Reading substitutions in a minibinder against a VOC domain protein

Target, a VOC domain-containing protein from Bacteroidota: MNLNHLNLSVPDLAAARSFFETYLEFTCVDSKQNEVLSVLHGDNGFILVLMSEKMNREGNHRYPDSFHIGFYLTDEQEVLNKFDQFSSAGLVMEHAPQRIRKVFGFYYMHQNILIEIVCELNEVID

Starting binder: MKDLFDEFLEAAQSDDPEAAYERVENFIERQVKENGASEEEAEFLFTILRIVFAGIFPDWIRSQQ

Predicted structure:
């Protein structure tokens, strides 16, 4: 069983599309002039759908504080490189990358969606 | 894809999910025929239709099983 797709509602579709394409290795496969939704390909046939809040039928609710999506990078150097990419572009992270038990990484809030960027530590403790 | 996205927005405003789904489905079928889309391209568009409707009409889509 594989996670096939994720559907996210965002207040600023163009900014979200640009963020996921630029920083998270997604490829948008639809018209960039569209203000309704964007379809992006991730790895291994994964489908990300970003929907404008215009599509919401039950009001525009914020994601709960505990909601997040996580990305695993190969190693600590890749985490540091990603952090430098974000920082150099003017993205604001509350903390620099740090060790959190068995992972090393950082967090970034994009349009009320918490993004976790980590790698597993190769030091086997368990 | 521009006209398809306008169809999705209109569908999100509909009070009749079955009629809205059928309208977008027919729109996709016409686009595929007119543009000579591959089987793979057509299957992708129908997949997107299902994903979008699961987002905007979750109760209706679940009842279609």
């Amino acid at each position: 069983m594989n996670l096939n797709h994720l559907n996210l509602s965002v207040p600023d579709l163009a900014a979200a599309r640009s963020f996921f394409e630029t920083y998270l290795e997604f490829t948008c496969v639809d018209s960039k002039q569209n203000e309704v939704l964007s379809v992006l390909h991730g790895d291994n046939g994964f489908i990300l759908v970003l929907m404008s809040e215009k599509m919401n039928r039950e009001g525009n609710h914020r994601y709960p504080d505990s909601f997040h999506i996580g990305f695993y990078l190969t190693d600590e150097q890749e985490v540091l490189n990603k952090f430098d990419q974000f920082s150099s572009a003017g993205l604001v992270m509350e903390h620099a990358p740090q060790r959190i038990r068995k992972v090393f990484g950082f967090y970034y809030m994009h349009q009320n969606i918490l993004i976790e960027i980590v790698c597993e530590l190769n030091e086997v403790i368990d | 894809m521009k006209d398809l996205f306008d169809e999705f927005l209109e569908a999100a405003q509909s009070d009749d999910p079955e009629a809205a789904y059928e309208r977008v489905e027919n729109f996709i079928e016409r686009q595929v025929k007119e543009n000579g889309a591959s089987e793979e391209e057509a299957e992708f568009l129908f997949t997107i239709l299902r994903i979008v409707f699961a987002g905007i009409f979750p109760d209706w889509i679940r009842s279609q099983q």

The site spans the target's strands (H5, N7, L37, V39, H41, I47, V49, M51), loops (V29, D30, S31, N34, V36, R57) and a helix (K54, M55). The binder meets it with helices 1 and 3 and adjoining loops. All structures are modeled, so every effect on binding is a prediction. Each mutant is built on and compared with the reference, the best design so far.

Mutant 1. Should F5Y + G55A go into the next round? Result: Yes; it is predicted to boost binding and becomes the reference. In helix 1, Y5 keeps the packing against target D30, N34, V36 and L37 and adds a hydrogen bond to D30. In helix 3, A55 packs against target M51, where glycine only grazed target N7. Either gain could outweigh V52's loosened contact with target L37.

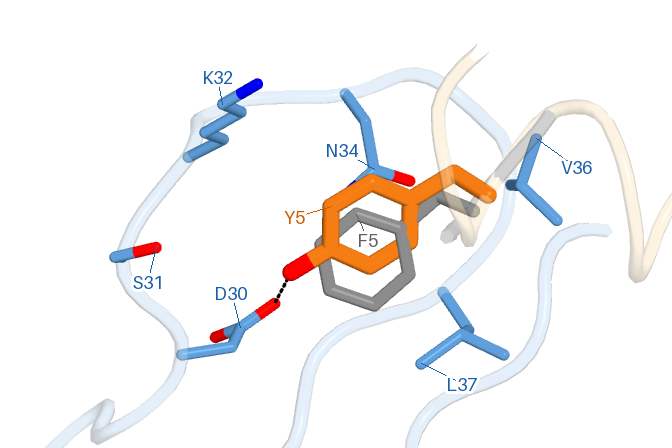
F5Y near target D30, N34, V36 and L37, with the old side chain gray, the new one orange and target residues blue. Throughout, dashed lines are the polar contacts of just the one model drawn; some don't hold up in repeat predictions, and the text doesn't count them.

Mutant 2. True or false: A12H + I51N is predicted to bind less tightly than the reference. Result: True, by a wide margin, with no reliable docking. A12 lay against target M55, and I51 against target H5, I47 and V49. Polar asparagine probably suits that largely hydrophobic patch poorly, though histidine may also contribute.

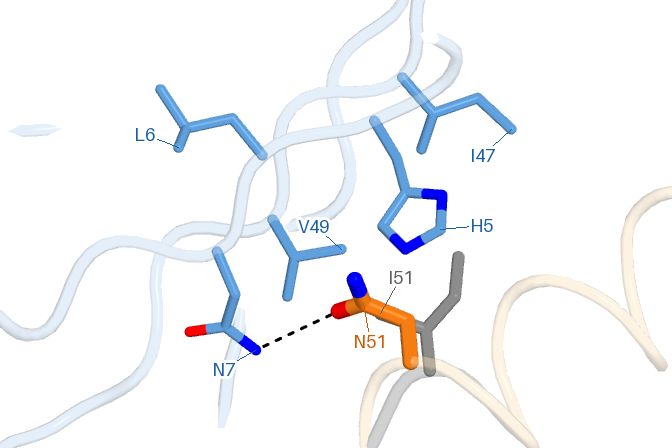
I51N near target H5, I47 and V49.

Mutant 3. Is F8M + A55P a gain or a loss for binding? Result: A large predicted loss, and the model cannot place the binder confidently. The substitutions replace the ring against target L37 and the methyl against target M51. Proline lacks a backbone NH and may distort helix 3.

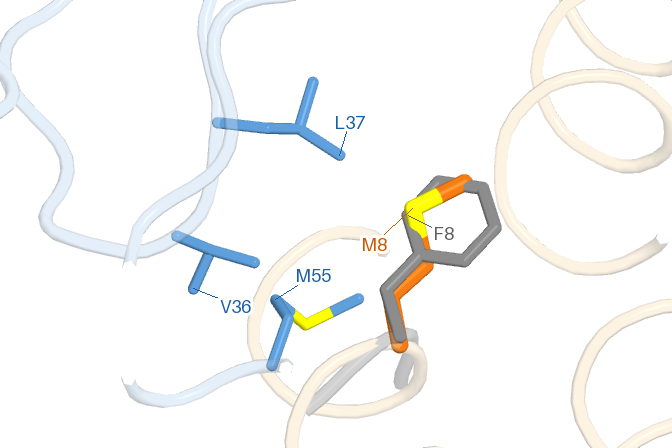
F8M near target V36, L37 and M55.

Mutant 4. Should A12L + F44W go forward? Result: No; predicted binding falls sharply and the docking is uncertain. Both side chains grow, one beside target M55 and the other against target V29, V39 and H41, so crowding is plausible at either.

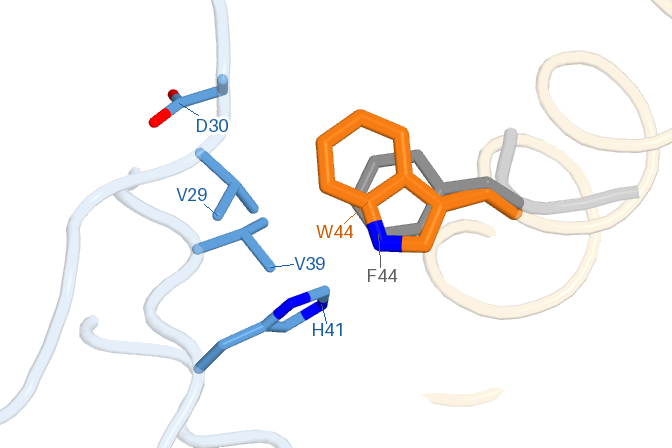
F44W, laid onto the earlier design's pose, near target V29, V39 and H41.

Mutant 5. True or false: F8W + A55P is expected to weaken binding. Result: True, greatly, and no dependable complex emerges. Two different residues facing target L37 have now fared badly alongside P55. The shared proline is the natural suspect, although neither replacement for F8 is tested alone.

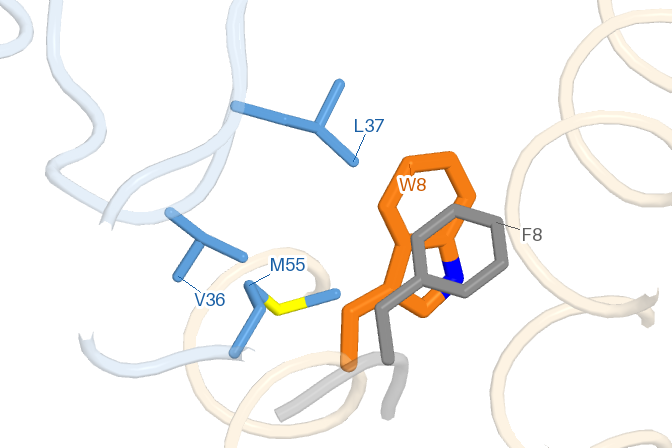
F8W near target V36, L37 and M55.

Mutant 6. Does A12D + Q13W come out as a gain or a loss? Result: A heavy predicted loss, with the binder's placement unresolved. A12 touched target M55 and hydrogen-bonded through its backbone to target R57, which Q13 only brushed. A charge beside methionine, or a bulky neighbor, may upset that arrangement.

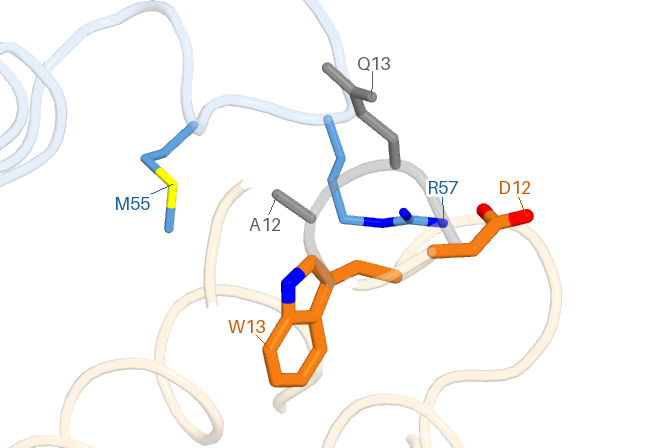
A12D + Q13W, laid onto the earlier design's pose, near target M55 and R57.

Mutant 7. Should F44L + I56L be adopted? Result: Optional; predicted binding is about the same, and the reference stays. L44 only skims target V29, H41 and I47, giving up the ring's firmer packing. L56 keeps the contact with target M55 and the backbone bond to R57, and adds packing on that arginine. The effects may cancel, or both may be small.

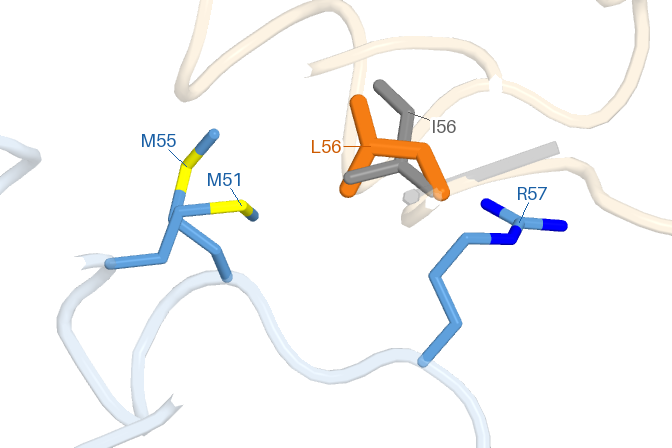
I56L near target M51, M55 and R57.

Mutant 8. True or false: Y5W + V52R lowers predicted affinity. Result: True, steeply, leaving no trustworthy docking. Tryptophan removes the hydroxyl available to target D30. Arginine puts a long, charged chain where V52 lightly touched the hydrophobic target L37 and M55. Either could be costly.

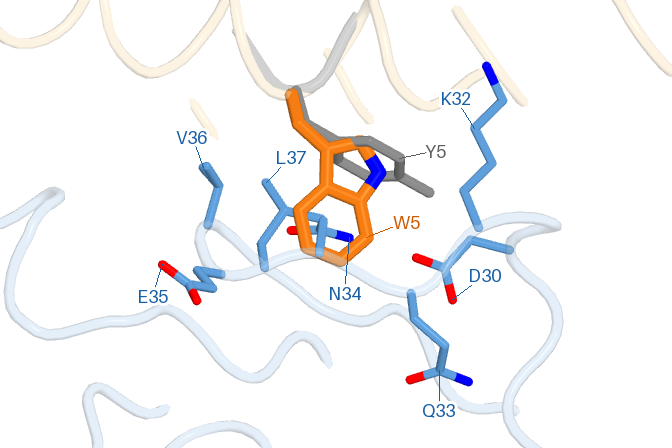
Y5W, laid onto the earlier design's pose, near target D30, N34, V36 and L37.

Mutant 9. Is L9E + A12Y a gain or a loss? Result: A predicted loss. L9 packed against target V36, K54 and M55, whereas E9 keeps only V36. Y12 gains target K54, but Y5 loses its bond to target D30 and its contact with V36, and F44 leaves target V39. The pair appears to disturb the wider interface.

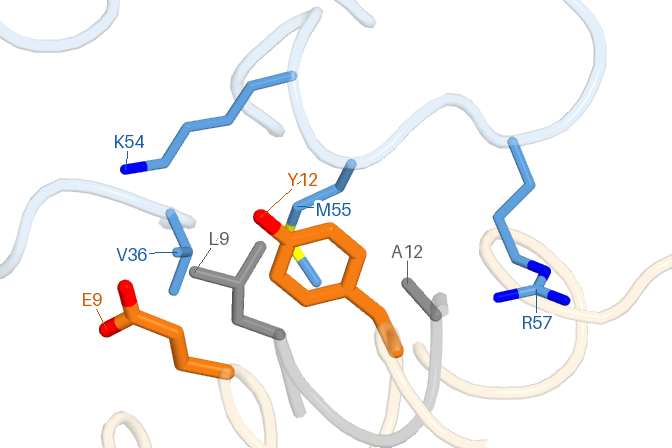
L9E + A12Y near target V36, K54, M55 and R57.

Mutant 10. Should V52W + F57E advance? Result: No; modeled binding is far worse, with no convincing placement. Tryptophan may not fit beside target L37 and M55. Glutamate could in principle pair with target R57, but it removes the loop's aromatic ring that rested on that residue.

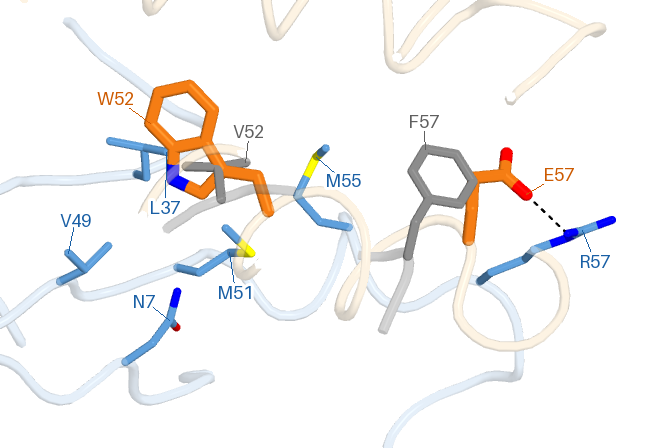
V52W + F57E near target L37, M51, M55 and R57.

Mutant 11. True or false: Y5W + F44A should bind less tightly in the model. Result: True. W5 retains the tyrosine's packing but not its hydrogen bond to target D30, and A44 no longer reaches target V29, V39 or H41. Since W5 can dock here, V52R looks the likelier cause of mutant 8's larger drop.

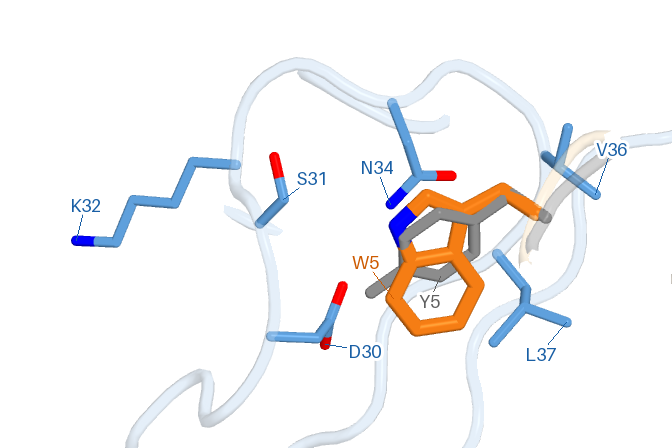
Y5W near target D30, N34, V36 and L37.

Mutant 12. Would you call I51V + A55D a gain or a loss? Result: A large predicted loss, without a credible docked structure. Valine shortens the side chain reaching target H5, I47 and V49, while aspartate brings a charge against target M51. Burying that charge may be the greater cost.

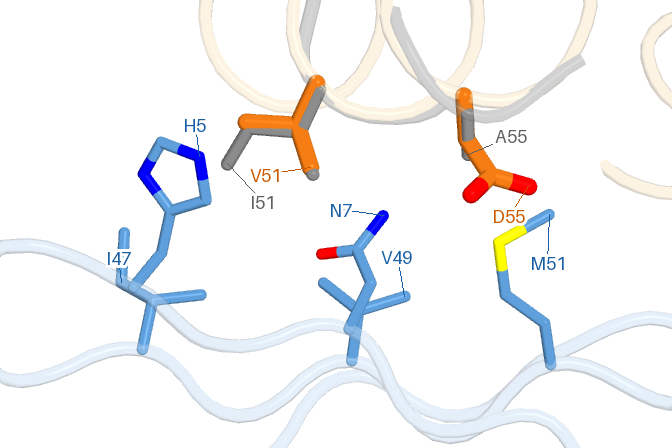
I51V + A55D near target H5, I47, V49 and M51.

Mutant 13. Should Y5M + A11G be kept? Result: No; expected binding drops greatly and the pose is uncertain. Methionine gives up both the ring and the hydroxyl that engaged the target's loop around D30. A11 hardly met target R57, but glycine could destabilize helix 1.

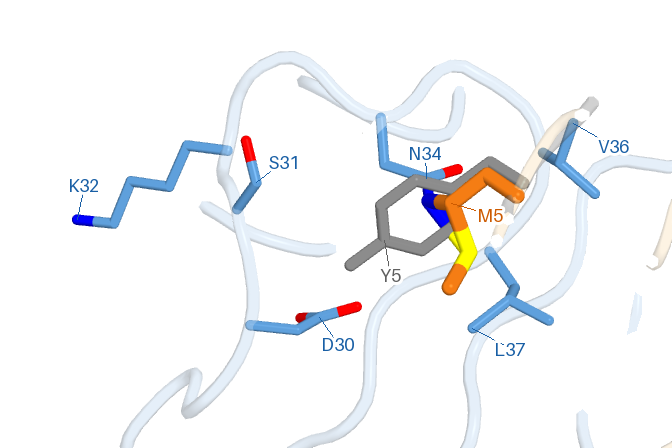
Y5M near target D30, N34, V36 and L37.

Mutant 14. True or false: F44L + I48V is predicted to loosen binding. Result: False; it is predicted to bind more tightly and becomes the reference. Both smaller residues pack against target V39, although position 44 loses target V29 and H41. Y5 gains packing on target S31, and I56 on target R57. F44L brought no gain when paired with I56L, so V48 or the combination may let the binder settle better.

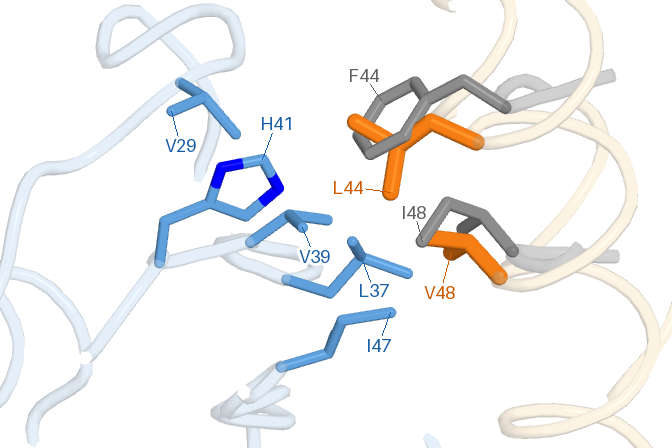
F44L + I48V near target V29, V39, H41 and I47.

Mutant 15. Is F8Y + E25K a gain or a loss? Result: A predicted gain, and the new reference. Y8 packs against target L37 and M55 just as F8 does in the preceding reference. Position 25, in helix 2, makes no lasting target contact before or after. L44 picks up target I47, but the contacts do not clearly explain the improvement.

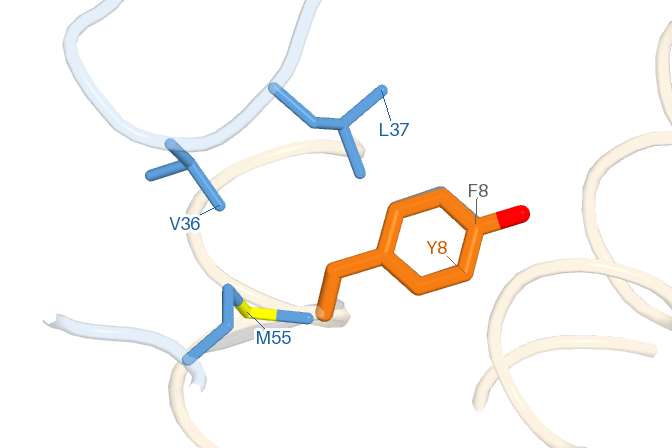
F8Y near target V36, L37 and M55.

Mutant 16. Should L44G + F57L join the design? Result: No; predicted binding is much weaker. Glycine abandons target V39 and I47 and may loosen helix 3. L57 still lies against target R57, but neighboring I56 loses its backbone bond to that arginine, so both ends of the helix give something up.

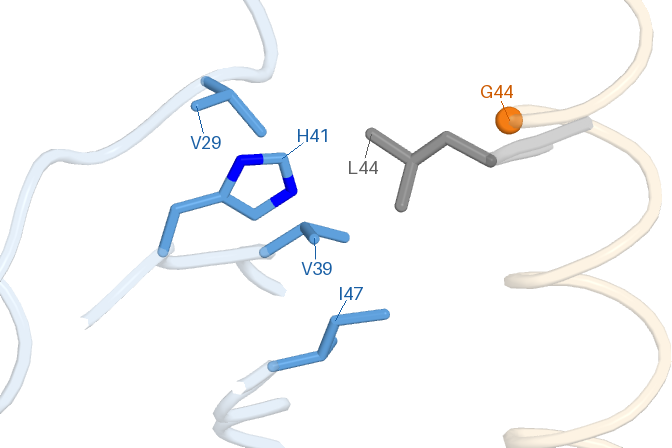
L44G near target V29, V39, H41 and I47.

Mutant 17. True or false: Y5F + S14E reduces computed affinity. Result: True. F5 still packs against the target's loop but loses the hydrogen bonds to target D30 and the S31 backbone. E14 preserves the serine's backbone bond to target R57. This points to the missing hydroxyl, without excluding a cost from glutamate.

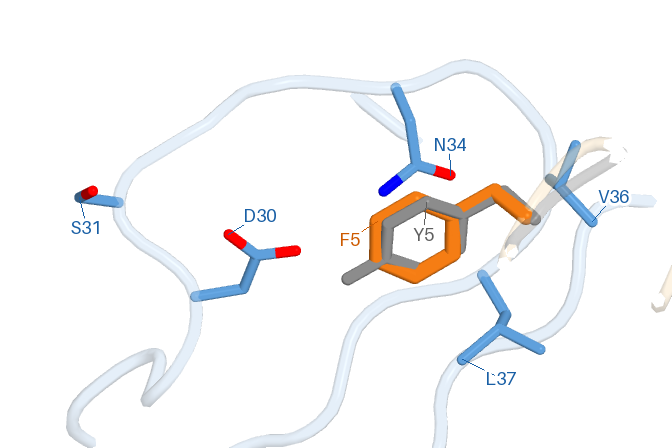
Y5F near target D30, S31, N34, V36 and L37.

Mutant 18. Does Y8N + I51T amount to a gain or a loss? Result: A severe predicted loss, and docking becomes unreliable. Y8 covered target L37 and M55, and I51 met target H5, N7 and V49. Smaller, polar replacements probably leave both patches poorly filled.

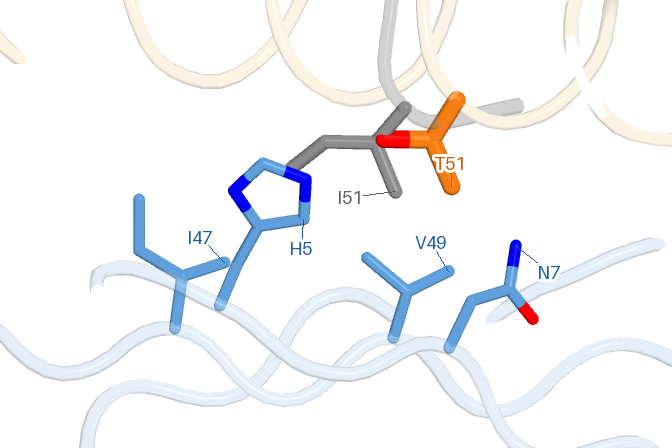
I51T near target H5, N7, I47 and V49.

Mutant 19. Should A12W + L44F go into the next round? Result: No; it is predicted to undermine binding badly. W12 adds packing on target K54 and R57 and a hydrogen bond to the M55 backbone, while F44 regains target V29 and H41. Yet Y5 loses its hold on target S31 and V36. The added bulk may shift the binder, a reminder that more local contact need not improve the whole.

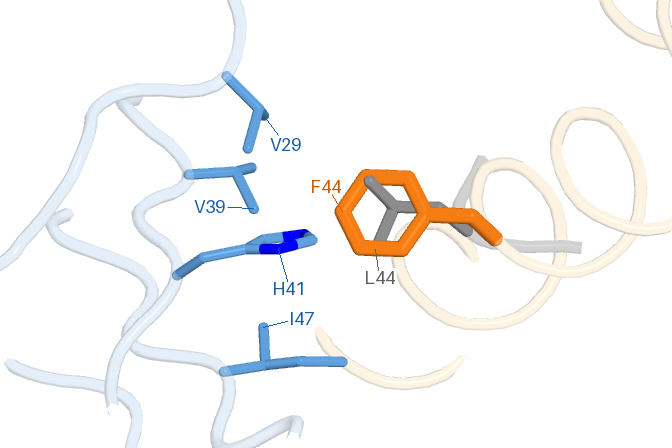
L44F near target V29, V39, H41 and I47.

The best design overall is mutant 15, carrying F5Y + F8Y + E25K + F44L + I48V + G55A. It is predicted to bind far better than the starting binder, with a confidently modeled interface.

Final binder: MKDLYDEYLEAAQSDDPEAAYERVKNFIERQVKENGASEEEAELLFTVLRIVFAAIFPDWIRSQQ

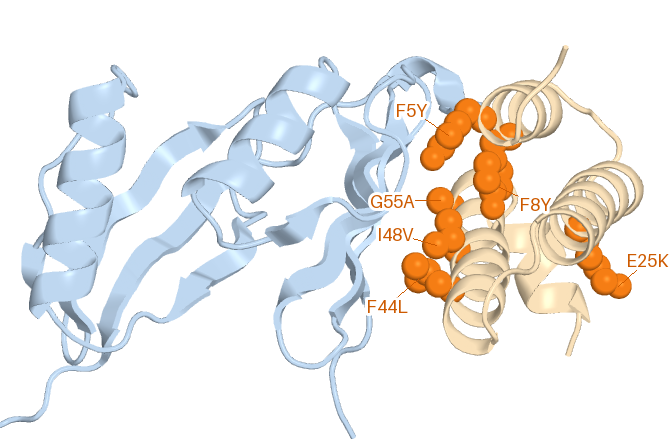
The whole final complex, with the target pale blue, the binder pale orange and side chains that differ from the start as orange spheres.

What does this target want? Since substitutions came in pairs, preferences at single positions are inferences. In binder helix 1, the predictions favor tyrosine at 5, packing on target N34, V36 and L37 while hydrogen-bonding to D30 and the S31 backbone. They also favor an aromatic residue at 8 over target L37 and M55, leucine at 9 against target V36 and K54, and a small alanine at 12.

In helix 3, they favor moderate hydrophobic side chains: L44 and V48 at target V39, I51 at target H5, N7 and V49, and A55 at target M51. Target R57 is held by the backbones of binder residues 12, 14 and 56, with I56 and F57 packed against it.

The predictions argue against larger residues at 12, bulk at 52, cutting 44 down to alanine or glycine, and proline at 55. They also discourage small polar or charged side chains at 8, 9, 51 and 55, and changes that cost Y5 its hydrogen bonds.